The starting design is a 121-residue nanobody modelled against an IPExxxVDY family protein from Flavobacterium, with all three CDR loops touching the target.

Starting design: QVQLVESGGGVVQPGRSLRLSCAASGFTFFVLNMGWYRQAPGKQRELVARIHIAYGIPNYADSVKGRFTISRDNSKNTMYLQMNSLKPEDTAVYYCAALELDSDLRLKLHWGQGTQVTVSS

Target: MCTLQILNRTNNGLLFFCQHSALYNLSFNNLTFNFDTTEFDRFRVYLNSIDSDYWEKEYENSIYEKKIPIPTLQNNFIILLNRYELEELKILVDFSHRARLLAPEEINYKMIYN

In silico complex, binder last:
Amino acid sequence: MCTLQILNRTNNGLLFFCQHSALYNLSFNNLTFNFDTTEFDRFRVYLNSIDSDYWEKEYENSIYEKKIPIPTLQNNFIILLNRYELEELKILVDFSHRARLLAPEEINYKMIYN
Amino acid sequence: QVQLVESGGGVVQPGRSLRLSCAASGFTFFVLNMGWYRQAPGKQRELVARIHIAYGIPNYADSVKGRFTISRDNSKNTMYLQMNSLKPEDTAVYYCAALELDSDLRLKLHWGQGTQVTVSS
């Protein structure tokens, strides 16, 4: 049985923790990540280190509309974001806001289909 | 031009340790991971250890887990392999490898020249 703890929410994302599995669940647009604590911490640290201006300049002439590469642990899988998506994602993973357990009626099950 | 320069190989007795270093330079863009592969005579090249540069997460072959440790210094361009409790089975040429994402978003795998490690009495 998993008690969900909502840690943060944005317009296009949800971060919650399942105490039963001890995993952070990060949903953002069409992506869902399941992180253990170490993976989540390292992901958060990496996102906060990204210089959007640098990447947008370096990829200015690429054919890809979104210029900011976010590596994954899969060698053949790179996520591309624009600066607005990156800023939203950085906010989502920074839950310096107070985290609280939501009552069941506050949980938005529709977010699963984001 | 990308350069990966290995050092630290040699001949050691079983049960001893060696530390390999890989100095990297010349990347034009983004390094996703770096690692060590090895190839013994008559065998295929196999992954020994890899570290994800952005996230710092290591991955080890089962045959070396608990004995070898991959690490990187603060410079981000030098990688180490600490090899403890060496066995004759660890005898091989050890290669540094790096996976780069270039400015055209294409993956490029780079190899060093290799350094010999020989474990014998």

Residues are numbered sequentially along each chain, not by an antibody scheme. In CDR1, Phe30 and Leu32 sit against target Pro71. CDR2 places Tyr55 between that proline and the target helix bearing Arg42, Phe43 and Tyr46. In CDR3, Leu105 rests on target Tyr59, Tyr64 and Leu80. All structures and binding changes here are computed, not measured in the lab. Each step modifies the parent, the best design so far.

## Step 1: Phe29Ile and Phe30Leu

Carrying Phe29Ile and Phe30Leu, the complex is predicted to be about as stable as the parent's. Binder Ile29 gains packing on target Trp55, Glu58 and Tyr59, while position 30 exchanges target Tyr46 and Pro71 for Pro69. Gains and losses may cancel, and the parent stays.

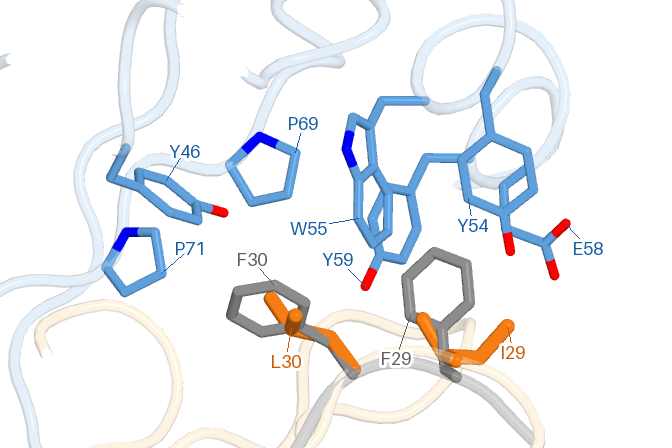
Phe29Ile and Phe30Leu near target Trp55, Tyr59 and Pro71, with old side chains gray, new ones orange and target residues blue. Each close-up shows one of several predicted models, with close polar atoms joined by dashes; the description keeps to bonds found in a majority of the models.

## Step 2: His52Asn

Per the model, His52Asn probably lowers affinity. The parent's histidine lies against target Pro71 and Leu73 and hydrogen-bonds to the Thr72 backbone. The smaller asparagine may cover less of this surface, but the variant cannot be placed reliably.

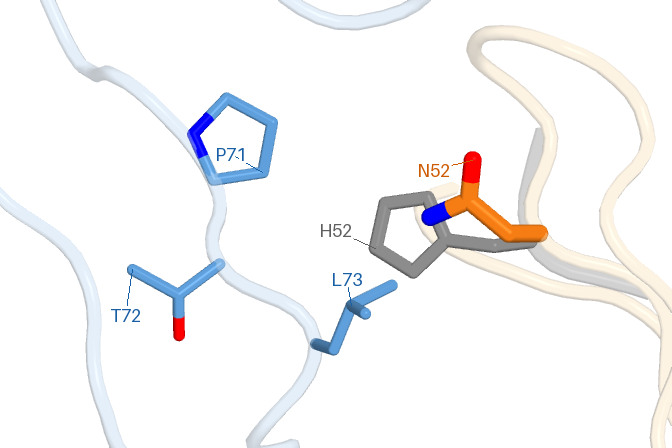
His52Asn laid onto the parent's pose, beside target Pro71, Thr72 and Leu73.

## Step 3: Tyr55Asn

The replacement Tyr55Asn underperforms the parent in predicted binding. The tyrosine nestles among target Arg42, Phe43, Tyr46, Pro71 and Thr72 and hydrogen-bonds to the Pro71 backbone. The new pose is uncertain, but asparagine is probably too short to fill this site.

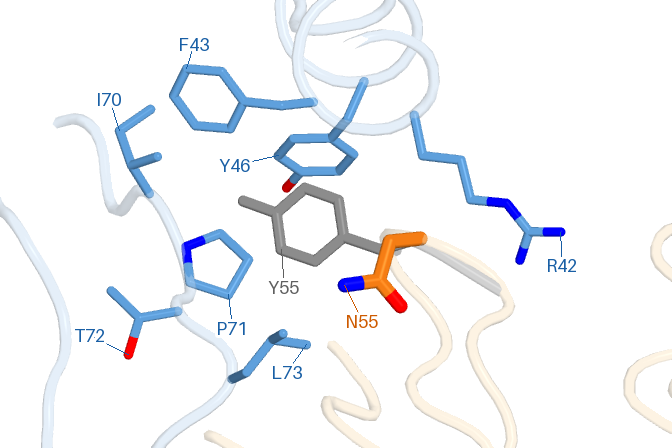
Tyr55Asn on the parent's pose, among target Arg42, Phe43, Tyr46 and Pro71.

## Step 4: Ile57Asp

Within the binder, Ile57Asp decreases predicted affinity. The isoleucine touches target Glu39 and Leu73. Aspartate would put a negative charge beside an acid and a hydrophobic side chain, a plausible penalty, though no dependable pose confirms it.

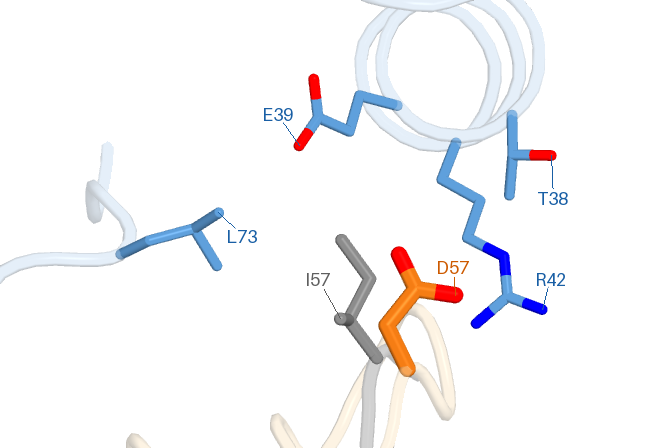
Ile57Asp on the parent's pose, near target Glu39 and Leu73.

## Step 5: Tyr55Phe

With Tyr55Phe introduced, modelled affinity falls. Phenylalanine keeps the ring but lacks the hydroxyl that can bond to the target's Pro71 backbone. Although the pose is unresolved, this suggests that the polar tip matters.

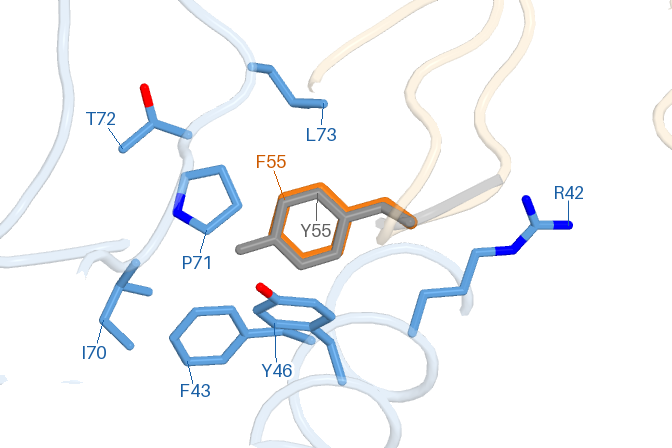
Tyr55Phe on the parent's pose, among target Phe43, Tyr46 and Pro71.

## Step 6: Leu107Ile

The Leu107Ile variant is predicted to be a far stronger binder and becomes the parent. Leucine only grazes target Asn75 and Asn76, whereas isoleucine settles against Asn76. Branching nearer the backbone may suit this loop. However, binder His52 loses its Thr72 bond and Pro71 contact, and Ile57 leaves target Leu73, so the contacts do not explain so large a gain.

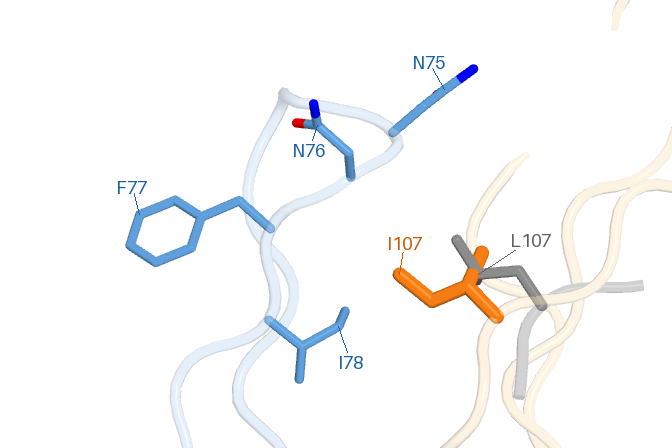
Leu107Ile beside target Asn75, Asn76, Phe77 and Ile78.

## Step 7: Phe30Pro and Leu32Ile

Carrying Phe30Pro and Leu32Ile, the modelled complex appears far less stable. Binder position 30 gives up target Pro69 and Pro71 for Tyr59, and position 32 loses target Ile78. Weaker coverage of the target's strands may be responsible, but neither replacement is isolated.

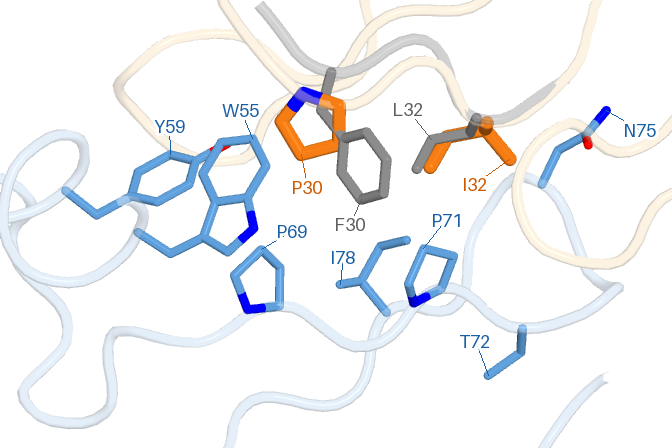
Phe30Pro and Leu32Ile near target Trp55, Pro69, Pro71 and Ile78.

## Step 8: Asn33Ser and Ser103Asp

Per the model, Asn33Ser with Ser103Asp probably lowers affinity sharply. In the parent, Asn33 hydrogen-bonds to target Asn75, and Ser103 scarcely reaches target Tyr59. Shortening the first or charging the second could hurt, and there is no reliable pose to distinguish them.

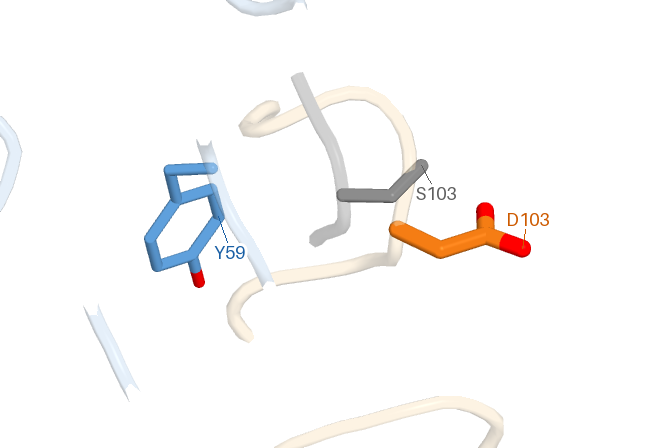
Ser103Asp on the parent's pose, beside target Tyr59.

## Step 9: His52Asn

His52Asn, now tried alongside Ile107, falls far short of the parent in predicted binding. Here the histidine rests only on target Leu73. That contact hardly explains so large a loss, and the variant's placement is again uncertain.

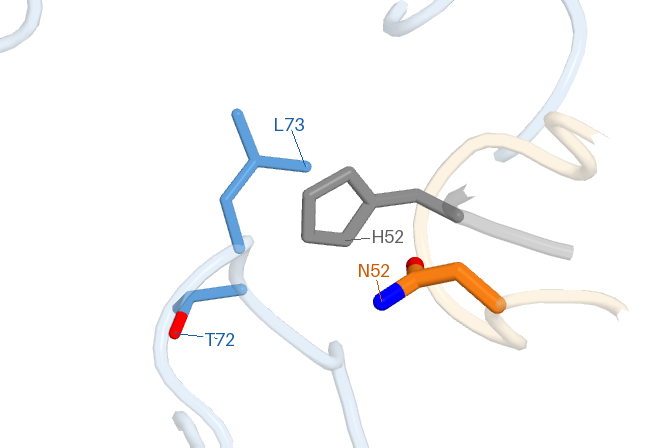
His52Asn beside target Thr72 and Leu73.

## Step 10: His52Asn and Leu99Asn

Together, His52Asn and Leu99Asn increase the binder's predicted affinity, and both are carried forward. Binder Asn52 touches target Leu73 and hydrogen-bonds to the Thr72 backbone. Position 99 largely withdraws from target Asn75, while binder Asn33 and Arg50 now press against it, with Asn33 bonding to its backbone.

Since His52Asn alone fares poorly, removing the leucine may give its neighbours room to fit this polar loop. Leu99Asn is never tried alone, so whether Asn52 helps or is merely tolerated remains open.

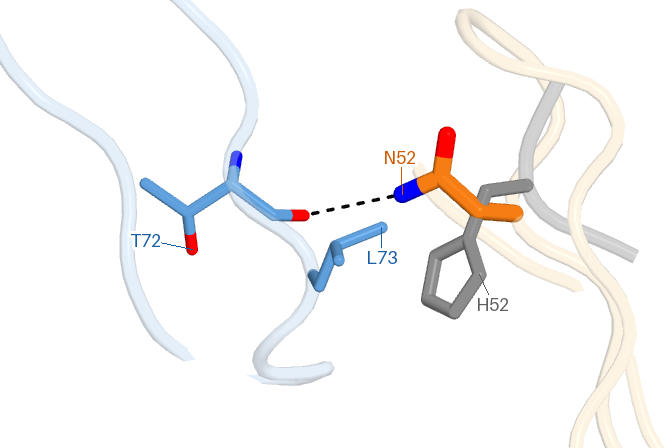
His52Asn with target Thr72 and Leu73.

## Step 11: Phe30Met and Tyr55Trp

With Phe30Met and Tyr55Trp introduced, computed affinity falls. Methionine keeps the phenylalanine's packing partners. The binder's new tryptophan still bonds to the target's Pro71 backbone, but trades packing on Arg42, Tyr46 and Pro71 for Phe35 and Leu73. The larger ring may fit less well, though either replacement could contribute.

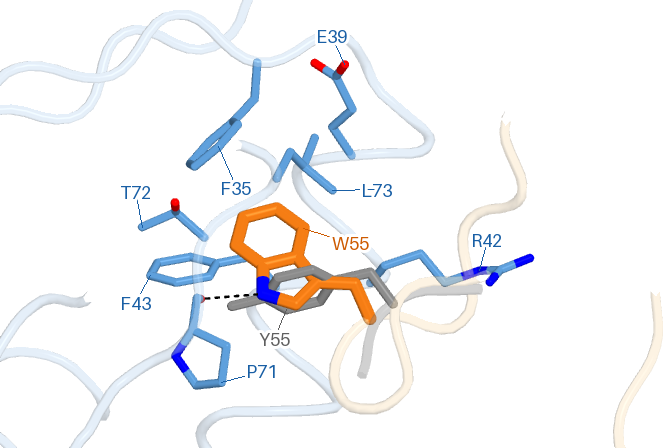
Tyr55Trp among target Phe35, Phe43, Pro71 and Leu73.

## Step 12: Asn33Ser and Gly56Glu

The variant with Asn33Ser and Gly56Glu is predicted to bind about as well as the parent, which is retained. Binder Ser33 still hydrogen-bonds to target Asn75. Position 56 bonds to target Arg42 through its own backbone, which may explain why it accepts a side chain.

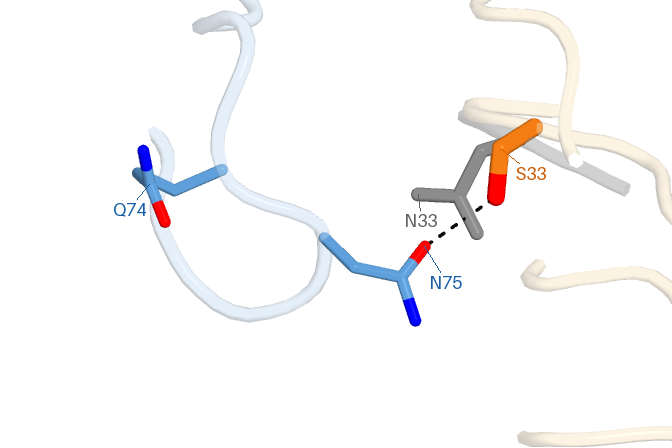
Asn33Ser beside target Gln74 and Asn75.

## Step 13: Ala54Met and Ile57His

Carrying Ala54Met and Ile57His, the complex is predicted to be far less stable. The methionine reaches target Phe43, and the histidine hydrogen-bonds to target Glu39. Yet the pose shifts, with binder Asn33 losing target Asn75 and Tyr55 no longer lying against target Arg42. Added bulk may buy local contacts at the expense of the overall fit.

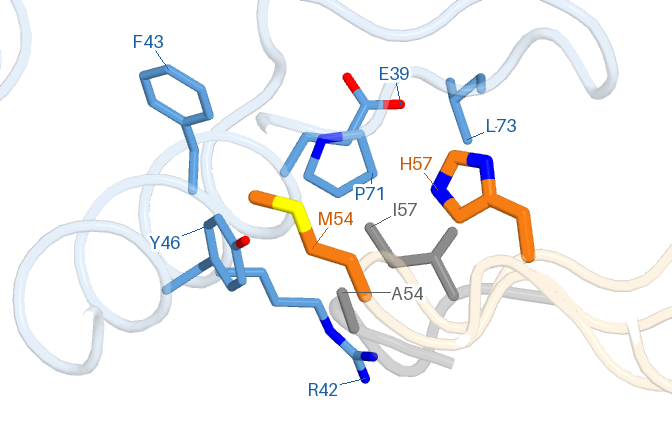
Ala54Met and Ile57His near target Glu39, Phe43, Tyr46 and Leu73.

## Step 14: Phe30Gln and Asn33Tyr

Per the model, Phe30Gln with Asn33Tyr probably lowers affinity greatly. Binder Gln30 hydrogen-bonds to target Tyr46 but leaves Pro69 and Pro71. Binder Tyr33 bonds to the target backbone at Thr72 and Gln74 instead of Asn75. New hydrogen bonds must repay the cost of shedding water, and these may not.

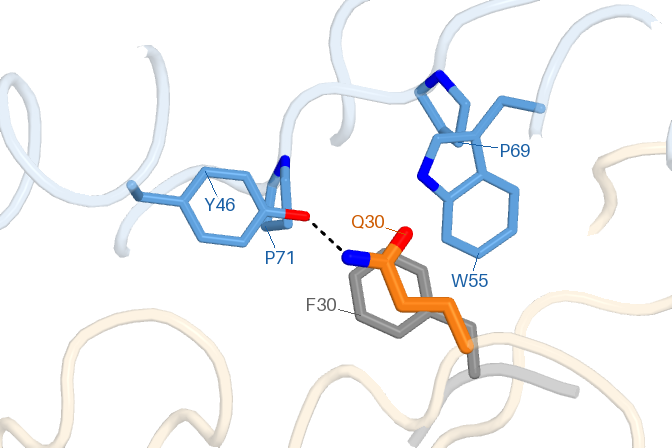
Phe30Gln among target Tyr46, Trp55, Pro69 and Pro71.

## Step 15: Phe30Arg and Leu105Ile

The pair Phe30Arg and Leu105Ile outperforms the parent in predicted binding and is carried forward. Binder Arg30 also leaves the target's prolines, but lies along Trp55, Glu58 and Tyr59 and forms a salt bridge with Glu58. Arginine's long chain and flat, charged tip suit such an aromatic, acidic patch. Binder Ile105 keeps target Tyr59, Tyr64 and Leu80 and adds Ser62, while binder Phe29 gains target Tyr54 and Trp55. Either replacement, or both, could supply the gain.

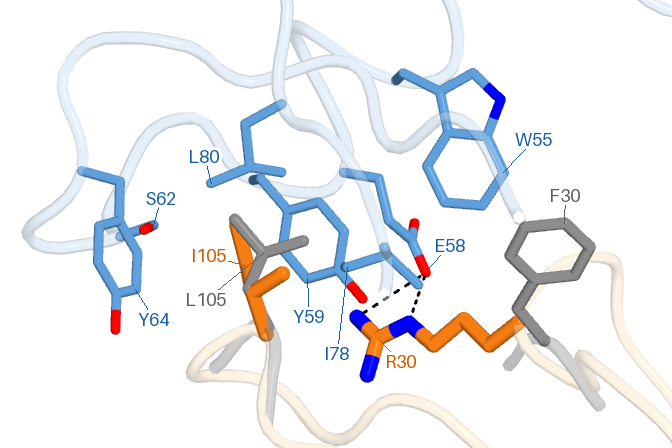
Phe30Arg and Leu105Ile near target Trp55, Glu58, Tyr59, Ser62 and Tyr64.

## Step 16: Tyr55Gly

Within the binder, Tyr55Gly greatly decreases expected affinity. Glycine removes the side chain spanning from the target helix to Pro71 and makes the loop more flexible. The site is probably left empty, although no trustworthy pose emerges.

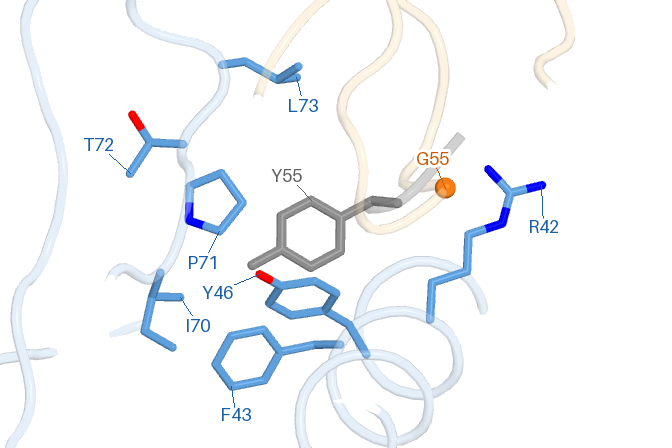
Tyr55Gly among target Arg42, Phe43, Tyr46 and Pro71.

## Step 17: Leu101Gln and Ile107Tyr

With Leu101Gln and Ile107Tyr introduced, predicted affinity falls steeply. Binder Gln101 abandons target Pro69 and Ile78 for a hydrogen bond to Tyr59. Binder Tyr107 adds bonds to the target backbone at Asn76 and Phe77. Lost hydrophobic packing or the extra bulk may outweigh these bonds.

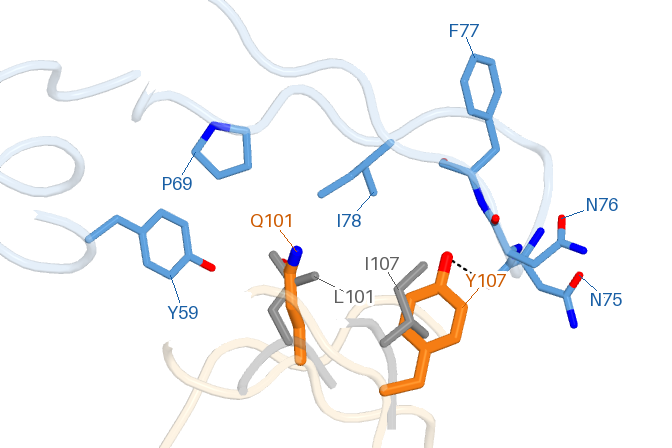
Leu101Gln and Ile107Tyr near target Tyr59, Pro69, Asn76 and Ile78.

## Step 18: Leu32Phe and Tyr55Phe

The variant with Leu32Phe and Tyr55Phe is predicted to be a far weaker binder. Binder Phe32 adds contact with target Asn75. Binder Phe55 loses the bond to the target's Pro71 backbone and its packing on Arg42, Tyr46 and Pro71. This agrees with step 5, although the larger residue at 32 may share the blame.

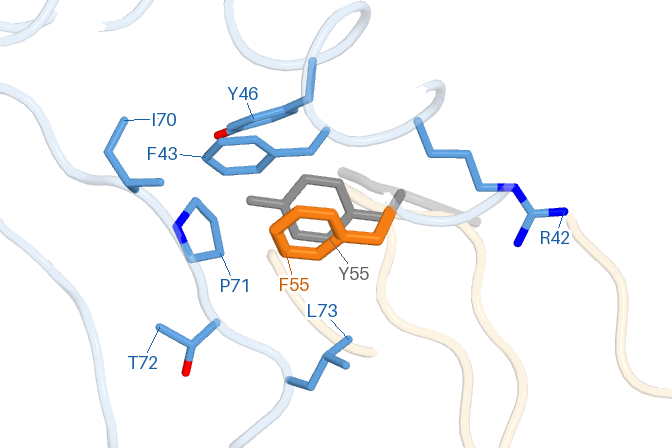
Tyr55Phe among target Phe43, Tyr46, Pro71 and Leu73.

## What the predictions favor

The best design comes from step 15 and carries Phe30Arg, His52Asn, Leu99Asn, Leu105Ile and Leu107Ile. It is predicted to bind far better than the start, with a confidently modelled interface.

Final design: QVQLVESGGGVVQPGRSLRLSCAASGFTFRVLNMGWYRQAPGKQRELVARINIAYGIPNYADSVKGRFTISRDNSKNTMYLQMNSLKPEDTAVYYCAANELDSDIRIKLHWGQGTQVTVSS

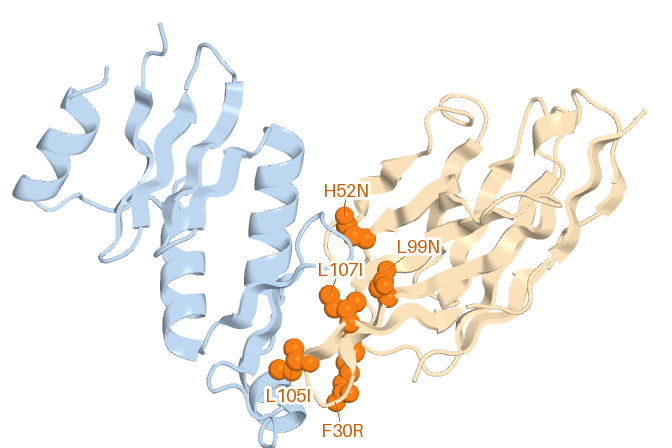
The final complex, with the target pale blue, the binder pale orange and side chains that differ from the start as orange spheres.

The predictions favor tyrosine at binder position 55, where its ring meets the target helix and its hydroxyl can reach the Pro71 backbone. Every variant replacing it fares worse. Nearby, they favor a small Ala54 and a hydrophobic Ile57, with Asn52 only in the company of Asn99.

Elsewhere, aliphatic binder side chains carry much of the interface: Leu32 and Leu101 cover target Pro69, Pro71 and Ile78, Ile105 meets Tyr59, Tyr64 and Leu80, and Ile107 meets Asn76. Arginine at binder position 30, introduced with Ile105, suits the patch around target Glu58.

The predictions argue against an acid beside target Glu39, combined bulk at binder positions 54 and 57, and trading established hydrophobic packing for extra hydrogen bonds.